# Substitutions in a minibinder against an AFP-like domain-containing protein

The target was an AFP-like domain-containing protein from Betaproteobacteria.

Target sequence: MGLMRIGNRIVGEGRAALMFAEEGQANQGDAAVAMRMSQLAADCMADGIEFQFFLADDMYIRTDPGYDIYKSRELSATEIRDIISHAQACGLLCQVAGLSPAIIELCAEAGADVFCVNATDLTNPKIIDAVTSTGKPFWLATLMGTMDEIDWAVNHALGRGCSNVGLLHGQHVMSSDTTRGVPPELLQLDCIELFKRRYGLVTGFVDHTATRFVPALAVAKGAALITKHLAPDQDWRGPDWVVCLDPEGWKESKWMLDYASASSGASKEISQMEFKDRSVHRRGLFTRHALPAGHVLEPADLVALRPGKGGVDPKMLSEMVGRSLGRPLDAQHQIQWDDLAQR

Starting binder sequence: MSPELRARLQALFELLRALDPSDTNAYWRAAADVIEGSSDEDLREAYEALKAAADAADDSGPGRDIKRFYHQFLSSMFNTLGSQRFYDILG

Predicted complex (target, then binder):
Amino acid sequence: MGLMRIGNRIVGEGRAALMFAEEGQANQGDAAVAMRMSQLAADCMADGIEFQFFLADDMYIRTDPGYDIYKSRELSATEIRDIISHAQACGLLCQVAGLSPAIIELCAEAGADVFCVNATDLTNPKIIDAVTSTGKPFWLATLMGTMDEIDWAVNHALGRGCSNVGLLHGQHVMSSDTTRGVPPELLQLDCIELFKRRYGLVTGFVDHTATRFVPALAVAKGAALITKHLAPDQDWRGPDWVVCLDPEGWKESKWMLDYASASSGASKEISQMEFKDRSVHRRGLFTRHALPAGHVLEPADLVALRPGKGGVDPKMLSEMVGRSLGRPLDAQHQIQWDDLAQR
Amino acid sequence: MSPELRARLQALFELLRALDPSDTNAYWRAAADVIEGSSDEDLREAYEALKAAADAADDSGPGRDIKRFYHQFLSSMFNTLGSQRFYDILG
């Protein structure tokens, strides 16, 4: 059915899209910063927040410069539990991109609402298996992935017997020669519907543009969840700052996303608010001049005028021509069916 | 590394030590400026010098300051340069 439960929310077809603040590594190993980012996300009306938690020894060889970066950003088990609990106390759904199997287990026990198999682990069965073993809902992030890799990851996850999996479309491009963040020609937003059709899975979007409006475009293309980086202010220069929105921009982006969610649907019915205008502005058929009983109507006898209430609709003009009147009519009289003589 | 970069690194080290550990954006902004204004060769040499100093540092107060600066400057390089250029410089 293309639905997924995340905490107390359901996402997918017919449901409002969610927008999560991507904290990622903005905390840089400081639990107090992570907690301030949760409060900030809640103040921006985020539905949830995403953290990346990890052990550097599970991710990098020790001689790679990335090892030292990630090692310096590690959080303790106690800190991770406190961060998750605090985010939920702020009213947020808590999403974890767990980059180590032991960290995934810790976060599930701590009550994380949903996991993301990070794009860097799309083809990593050890991470997918750890996430599926939690029984929690999760996303497979497809950034940098080929269709063959996505096919493999989906088949692997479904082969574990899970039914609580979705996909995230997106790109891992933080800047380009022409734009800050992902340039528009790389977005390929129709992949959202492609994935839904190909896999039958709820699909979201990871927005690495520097725009306020792409989340709304993605929702209009059928995305059920958007993740978007949040910075504490416009001058912030921490991790991923190039694609971050400050709180004002993030709030506006959330508003645009909610507008897109509310405007979806294909019911073409007259709204309650339109009935009054319909009644005063739609035309009826009226006599142009006085006509005697027995008169045979000609096109020149009739004129479409406002308001047309309860009488013959102008679309019936050809049905009226050639009919005889059963009674005399004044000028500017709205033609009624019972004005006509019996056949 | 150039004498200019060395002087700027010393200023960044003092700035980082002076800041509240939970609010270091002034350091990040200053470090980004230094990194953007430096050649790839100077940055590689700075990385090697700072890593060697951090590896040699003990667990004293001054030693921890040196290790902290190394980690924060390395992070600033990654954040400012992006992953492709970062790895092109550092290999």

Every structure and every effect on binding described here was predicted by computer, not measured.

## P21L and R29E

Grafting P21L and R29E onto the starting binder loosened its predicted grip on the target. Loop position 21 only grazed target D30, whether as proline or leucine. In helix 2, binder R29 had rested against target D235 and R237, whereas glutamate merely brushed D235. An acid beside an aspartate is a plausible cause of the loss, although neither substitution was tested alone.

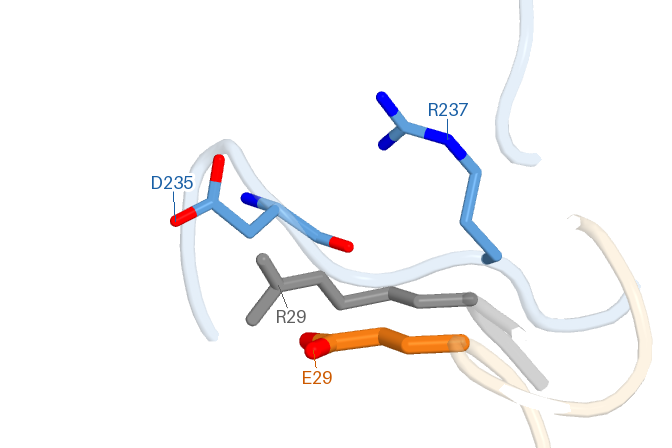
Binder R29E near target D235 and R237, with the old side chain gray, the new one orange and target residues blue, as in all the close-ups. Throughout, dashed lines are the polar contacts of just the one model drawn; the text counts only contacts that most of the models share.

## W28Y, Y47M, N79D and F86V

With W28Y, Y47M, N79D and F86V, the binder's predicted engagement was severely impaired. Binder W28 had lain against target Q28 and R237, binder N79 against P239, and binder F86 against P65 and I69, while binder Y47 skimmed P65. The new design could not be placed reliably on the target. Shrinking the aromatics at 28 and 86 may have cost buried surface, but no single substitution could be blamed.

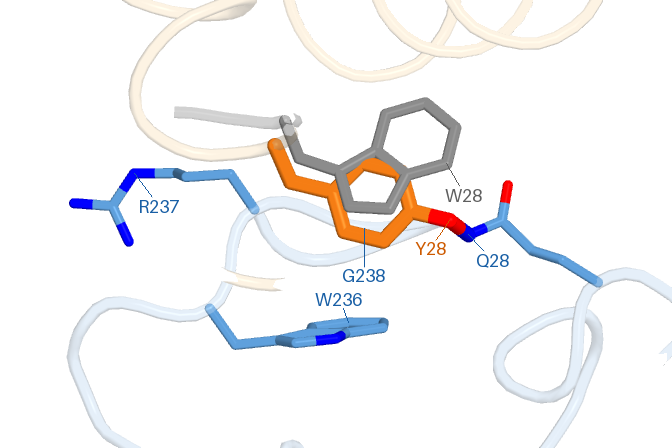
Binder W28Y with target Q28, W236, R237 and G238.

## Y70K

Introduced into the starting binder, Y70K produced no net change in predicted binding. The tyrosine, in helix 4, had touched and hydrogen-bonded to target D68, and lysine found no lasting partner despite its complementary charge. Elsewhere, binder N25 and W28 lost contacts, while binder A32 and E36 reached target R237 and W241. These shifts may have balanced out, and Y70 was kept.

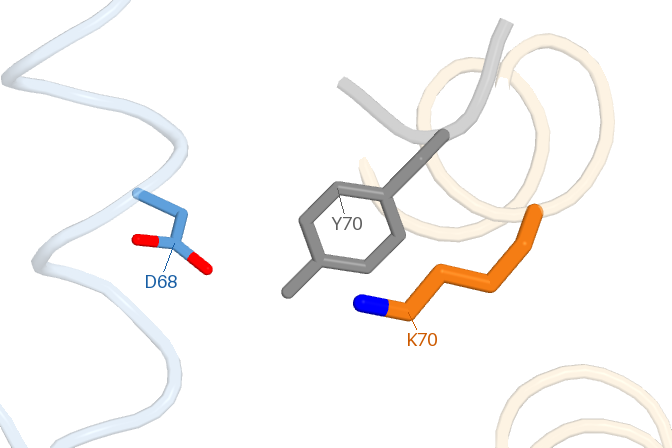
Binder Y70K beside target D68.

## S22D

Variant S22D was predicted to bind about as well as the starting design. Binder S22, in a loop, had hydrogen-bonded to target R36 through its backbone. Aspartate formed a salt bridge with that arginine instead, and binder N79 gained a hydrogen bond to target R73. Exposed charge pairs often gain little over their interactions with water, which may explain the tie. Serine stayed.

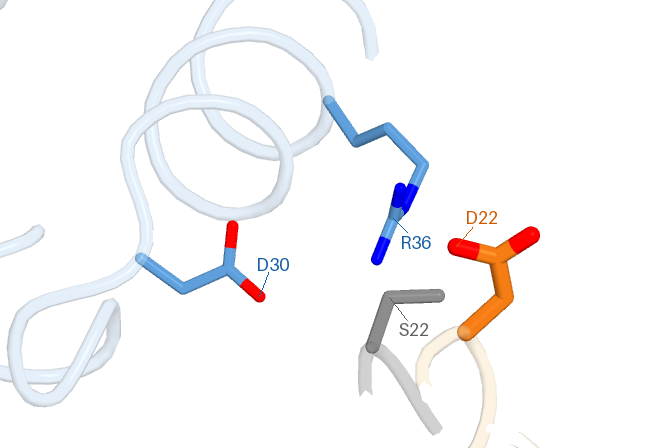
Binder S22D with target D30 and R36.

## F78Y and Y87E

Given F78Y and Y87E, the expected binding was diminished, and the binder's position became uncertain. Binder F78 had covered target I69. Binder Y87, in helix 5, had lain against target D64, hydrogen-bonding to it and to the backbone of G66. Glutamate would replace that ring with a charge that repels D64, while tyrosine at 78 would bring a polar group toward a nonpolar side chain. Either could have contributed.

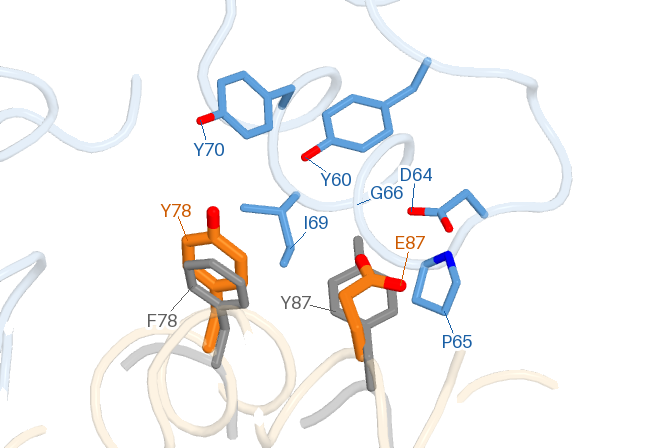
Binder Y87E and F78Y with target Y60, D64, P65, G66, I69 and Y70.

## L74E

For L74E, the predicted result was a large loss relative to the starting binder. Binder L74, in helix 4, had pressed against target I69, and with glutamate no dependable complex emerged. A carboxylate probably suited this spot poorly, since it would shed water beside the nonpolar I69 and lie near the target's acidic D68.

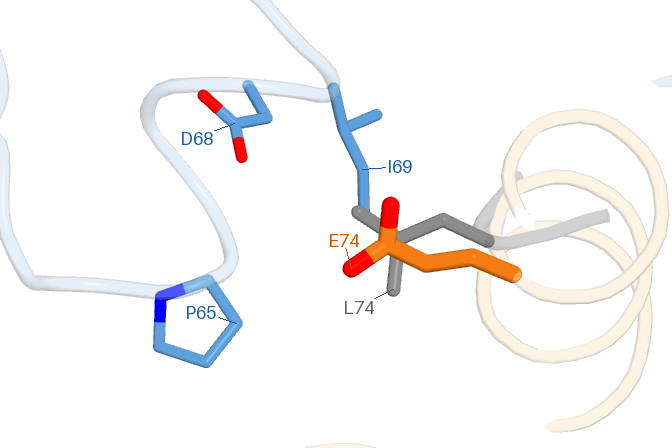
Binder L74E with target P65, D68 and I69.

## S22T and K51E

Adding S22T and K51E loosened the modelled grip. Threonine did not keep the backbone hydrogen bond to target R36, and the charge reversal in helix 3 removed binder K51's salt bridge with target D68. Neither new residue held on to the target, and other contacts rearranged around target R237. Losing the salt bridge was a reasonable suspect, though its effect was not isolated.

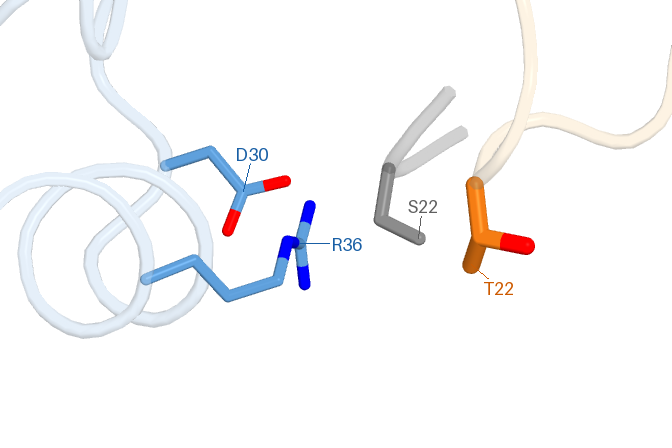
Binder S22T with target D30 and R36.

## S22N

When the binder took on S22N, its predicted engagement was roughly preserved. Asparagine made no persistent contact, so the bond to target R36 disappeared, and binder N25, W28 and R29 also lost contacts with target R237. The contacts did not explain why this cost so little. The starting binder remained the best design so far.

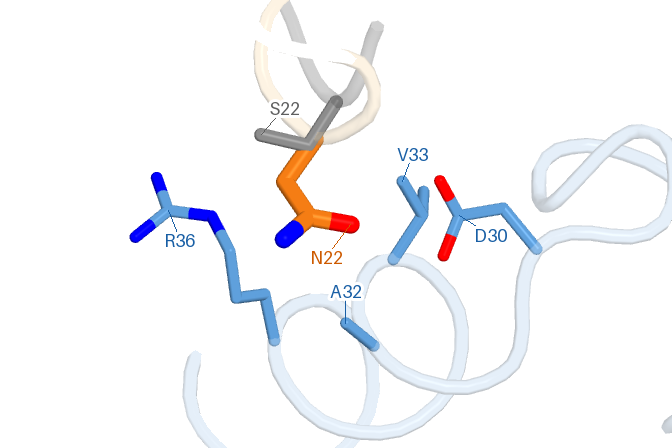
Binder S22N with target D30, A32, V33 and R36.

## F69H and H71Y

Introduced together, F69H and H71Y produced a gain in predicted binding. Both lay in helix 4, but position 69 had no regular contact with the target before or after. Binder H71 had touched target S72, and the larger tyrosine spanned both D68 and S72. That wider coverage probably helped, although an indirect effect of F69H could not be excluded. Both substitutions were carried forward.

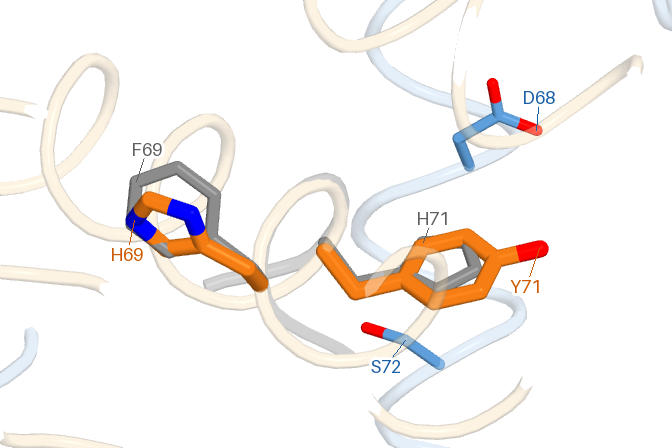
Binder H71Y and F69H with target D68 and S72.

## S22H

Variant S22H behaved in the prediction as a greatly improved binder and became the best design so far. Histidine retained the backbone hydrogen bond to target R36, and it also lay against target D30 and hydrogen-bonded to it. An imidazole ring offers both a flat surface and a donor for a carboxylate. Aspartate, threonine and asparagine had not engaged D30 this way, so the added anchor likely explained the gain.

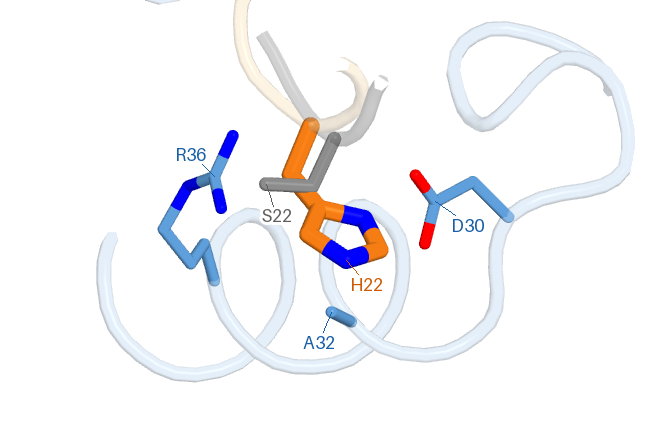
Binder S22H with target D30, A32 and R36.

## R29I

Given R29I, the expected binding was essentially unaltered. Isoleucine stayed against target D235 but lost arginine's contact with R237. Binder N25 and W28 also gave up contacts with that loop, while binder N79 gained a hydrogen bond to target R73. Position 29 apparently did not need a positive charge, which fitted the idea that the earlier glutamate had been actively unfavorable. R29 was retained.

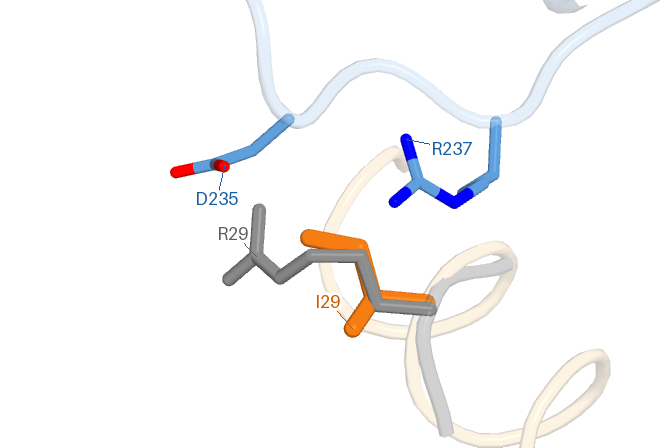
Binder R29I with target D235 and R237.

## Y27F, W28R, Y71I and N79D

For Y27F, W28R, Y71I and N79D together, the computed result was a gain over the best design so far, and all were kept. Binder D79 preserved asparagine's contacts with target G238 and P239, adding a salt bridge to R73 and a backbone hydrogen bond to W241. Binder R28 covered less of the target's W236–G238 loop than tryptophan had, but it stayed against R237 and hydrogen-bonded to Q28, at the price of approaching the similarly charged R73.

Binder I71 still touched target D68 and S72, and position 27 remained off the interface. The new polar bonds may have driven the gain, but credit could not be divided. N79D had also appeared in an earlier, much poorer design, so its value had to be judged in context.

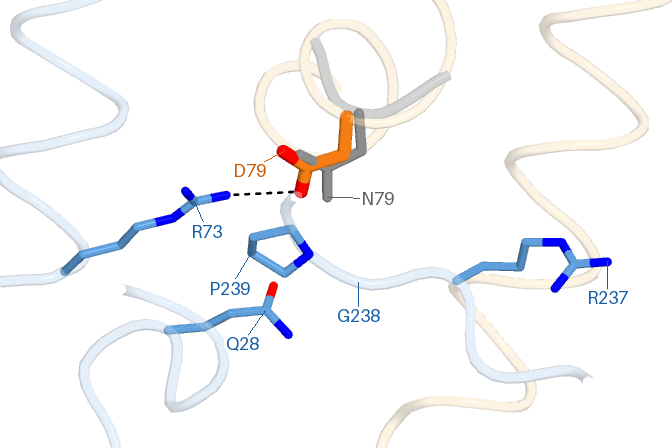
Binder N79D with target Q28, R73, R237, G238 and P239.

## L74A

Grafting L74A onto the best design so far improved its predicted grip, and alanine was carried forward. It only grazed target I69, where leucine had made full contact, so the contacts alone did not explain the gain. A smaller side chain may have let helix 4 settle more comfortably. This also suggested that the trouble with L74E had been the added charge more than the missing leucine.

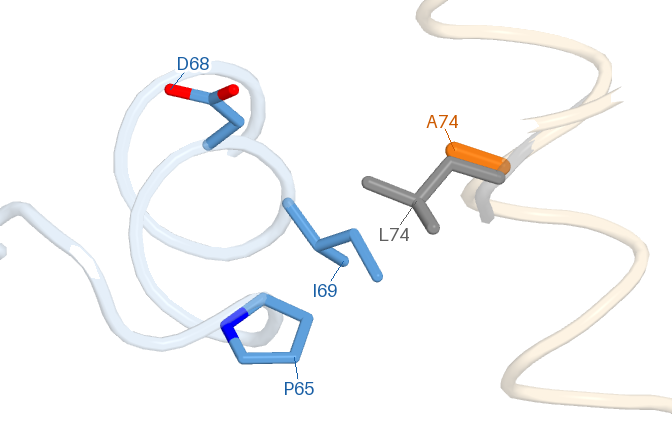
Binder L74A with target P65, D68 and I69.

## N25Y, R28I, K51E and L81W

Once the binder took on N25Y, R28I, K51E and L81W, its predicted engagement was impaired. In helix 2, binder Y25 kept contact with target W236 and hydrogen-bonded to D233, but lost asparagine's bond to the R237 backbone. Binder I28 still touched target R237 but could not replace arginine's hydrogen bonds to Q28 and the R237 backbone.

Binder E51 turned the salt bridge with target D68 into a meeting of negative charges, and position 81 stayed clear of the target. New hydrogen bonds from binder D79 and T80 evidently did not compensate. Both designs containing K51E fared worse, though each carried other substitutions.

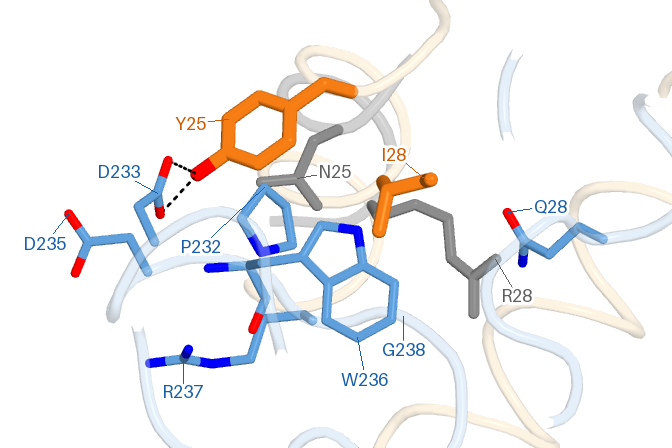
Binder N25Y and R28I with target Q28, P232, D233, D235, W236, R237 and G238.

## L90D

Introduced into the best design so far, L90D produced a large loss in predicted binding and was discarded. Position 90, in helix 5, touched target P65 as either leucine or aspartate, so the contact alone did not account for the drop. The chemistry probably did: proline's nonpolar ring suits leucine but offers a carboxylate no hydrogen bond donor.

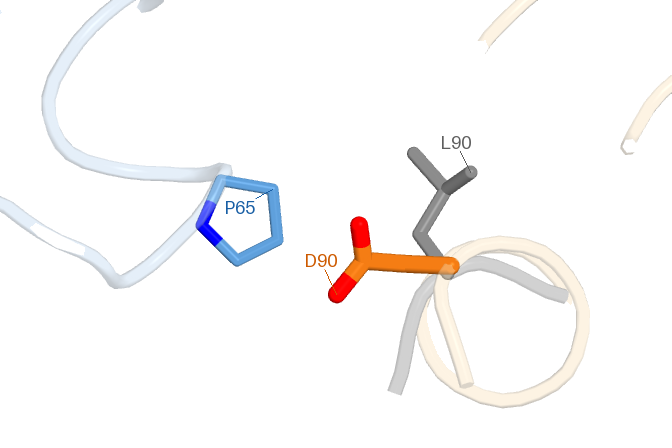
Binder L90D against target P65.

## The final design

The best design overall carried S22H, Y27F, W28R, F69H, H71I, L74A and N79D relative to the start. It was predicted to bind far better than the starting binder, with a confidently modelled interface.

Final binder sequence: MSPELRARLQALFELLRALDPHDTNAFRRAAADVIEGSSDEDLREAYEALKAAADAADDSGPGRDIKRHYIQFASSMFDTLGSQRFYDILG

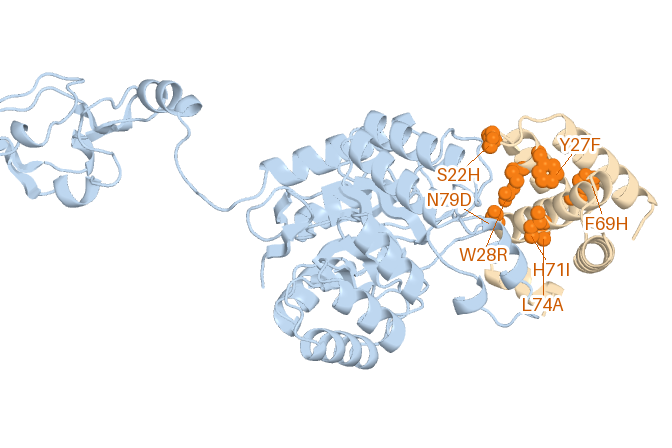
The final complex, with the target pale blue, the binder pale orange and side chains that differ from the start as orange spheres.

## What this target wants from a binder

The predictions favored nonpolar cover over target P65 and I69, supplied by binder F78, F86 and L90, with a small alanine preferred at 74. Binder Y87 added a ring and hydrogen bonds at target D64 and G66. Around target D68 and S72, the favored designs kept a positive K51 and had tyrosine or isoleucine at binder position 71, while binder Y70 proved replaceable.

The clearest single predicted gain came from histidine at binder position 22, linking target D30 and R36. The best design also used binder N25 and R28 to hydrogen-bond to the target's R237 backbone, and binder D79 to pair with target R73, although these were never tested singly.

Above all, the predictions argued against acids facing the nonpolar patch, at binder positions 74 and 90. Less certainly, they disfavored acids at 29, 51 and 87, opposite the target's own aspartates.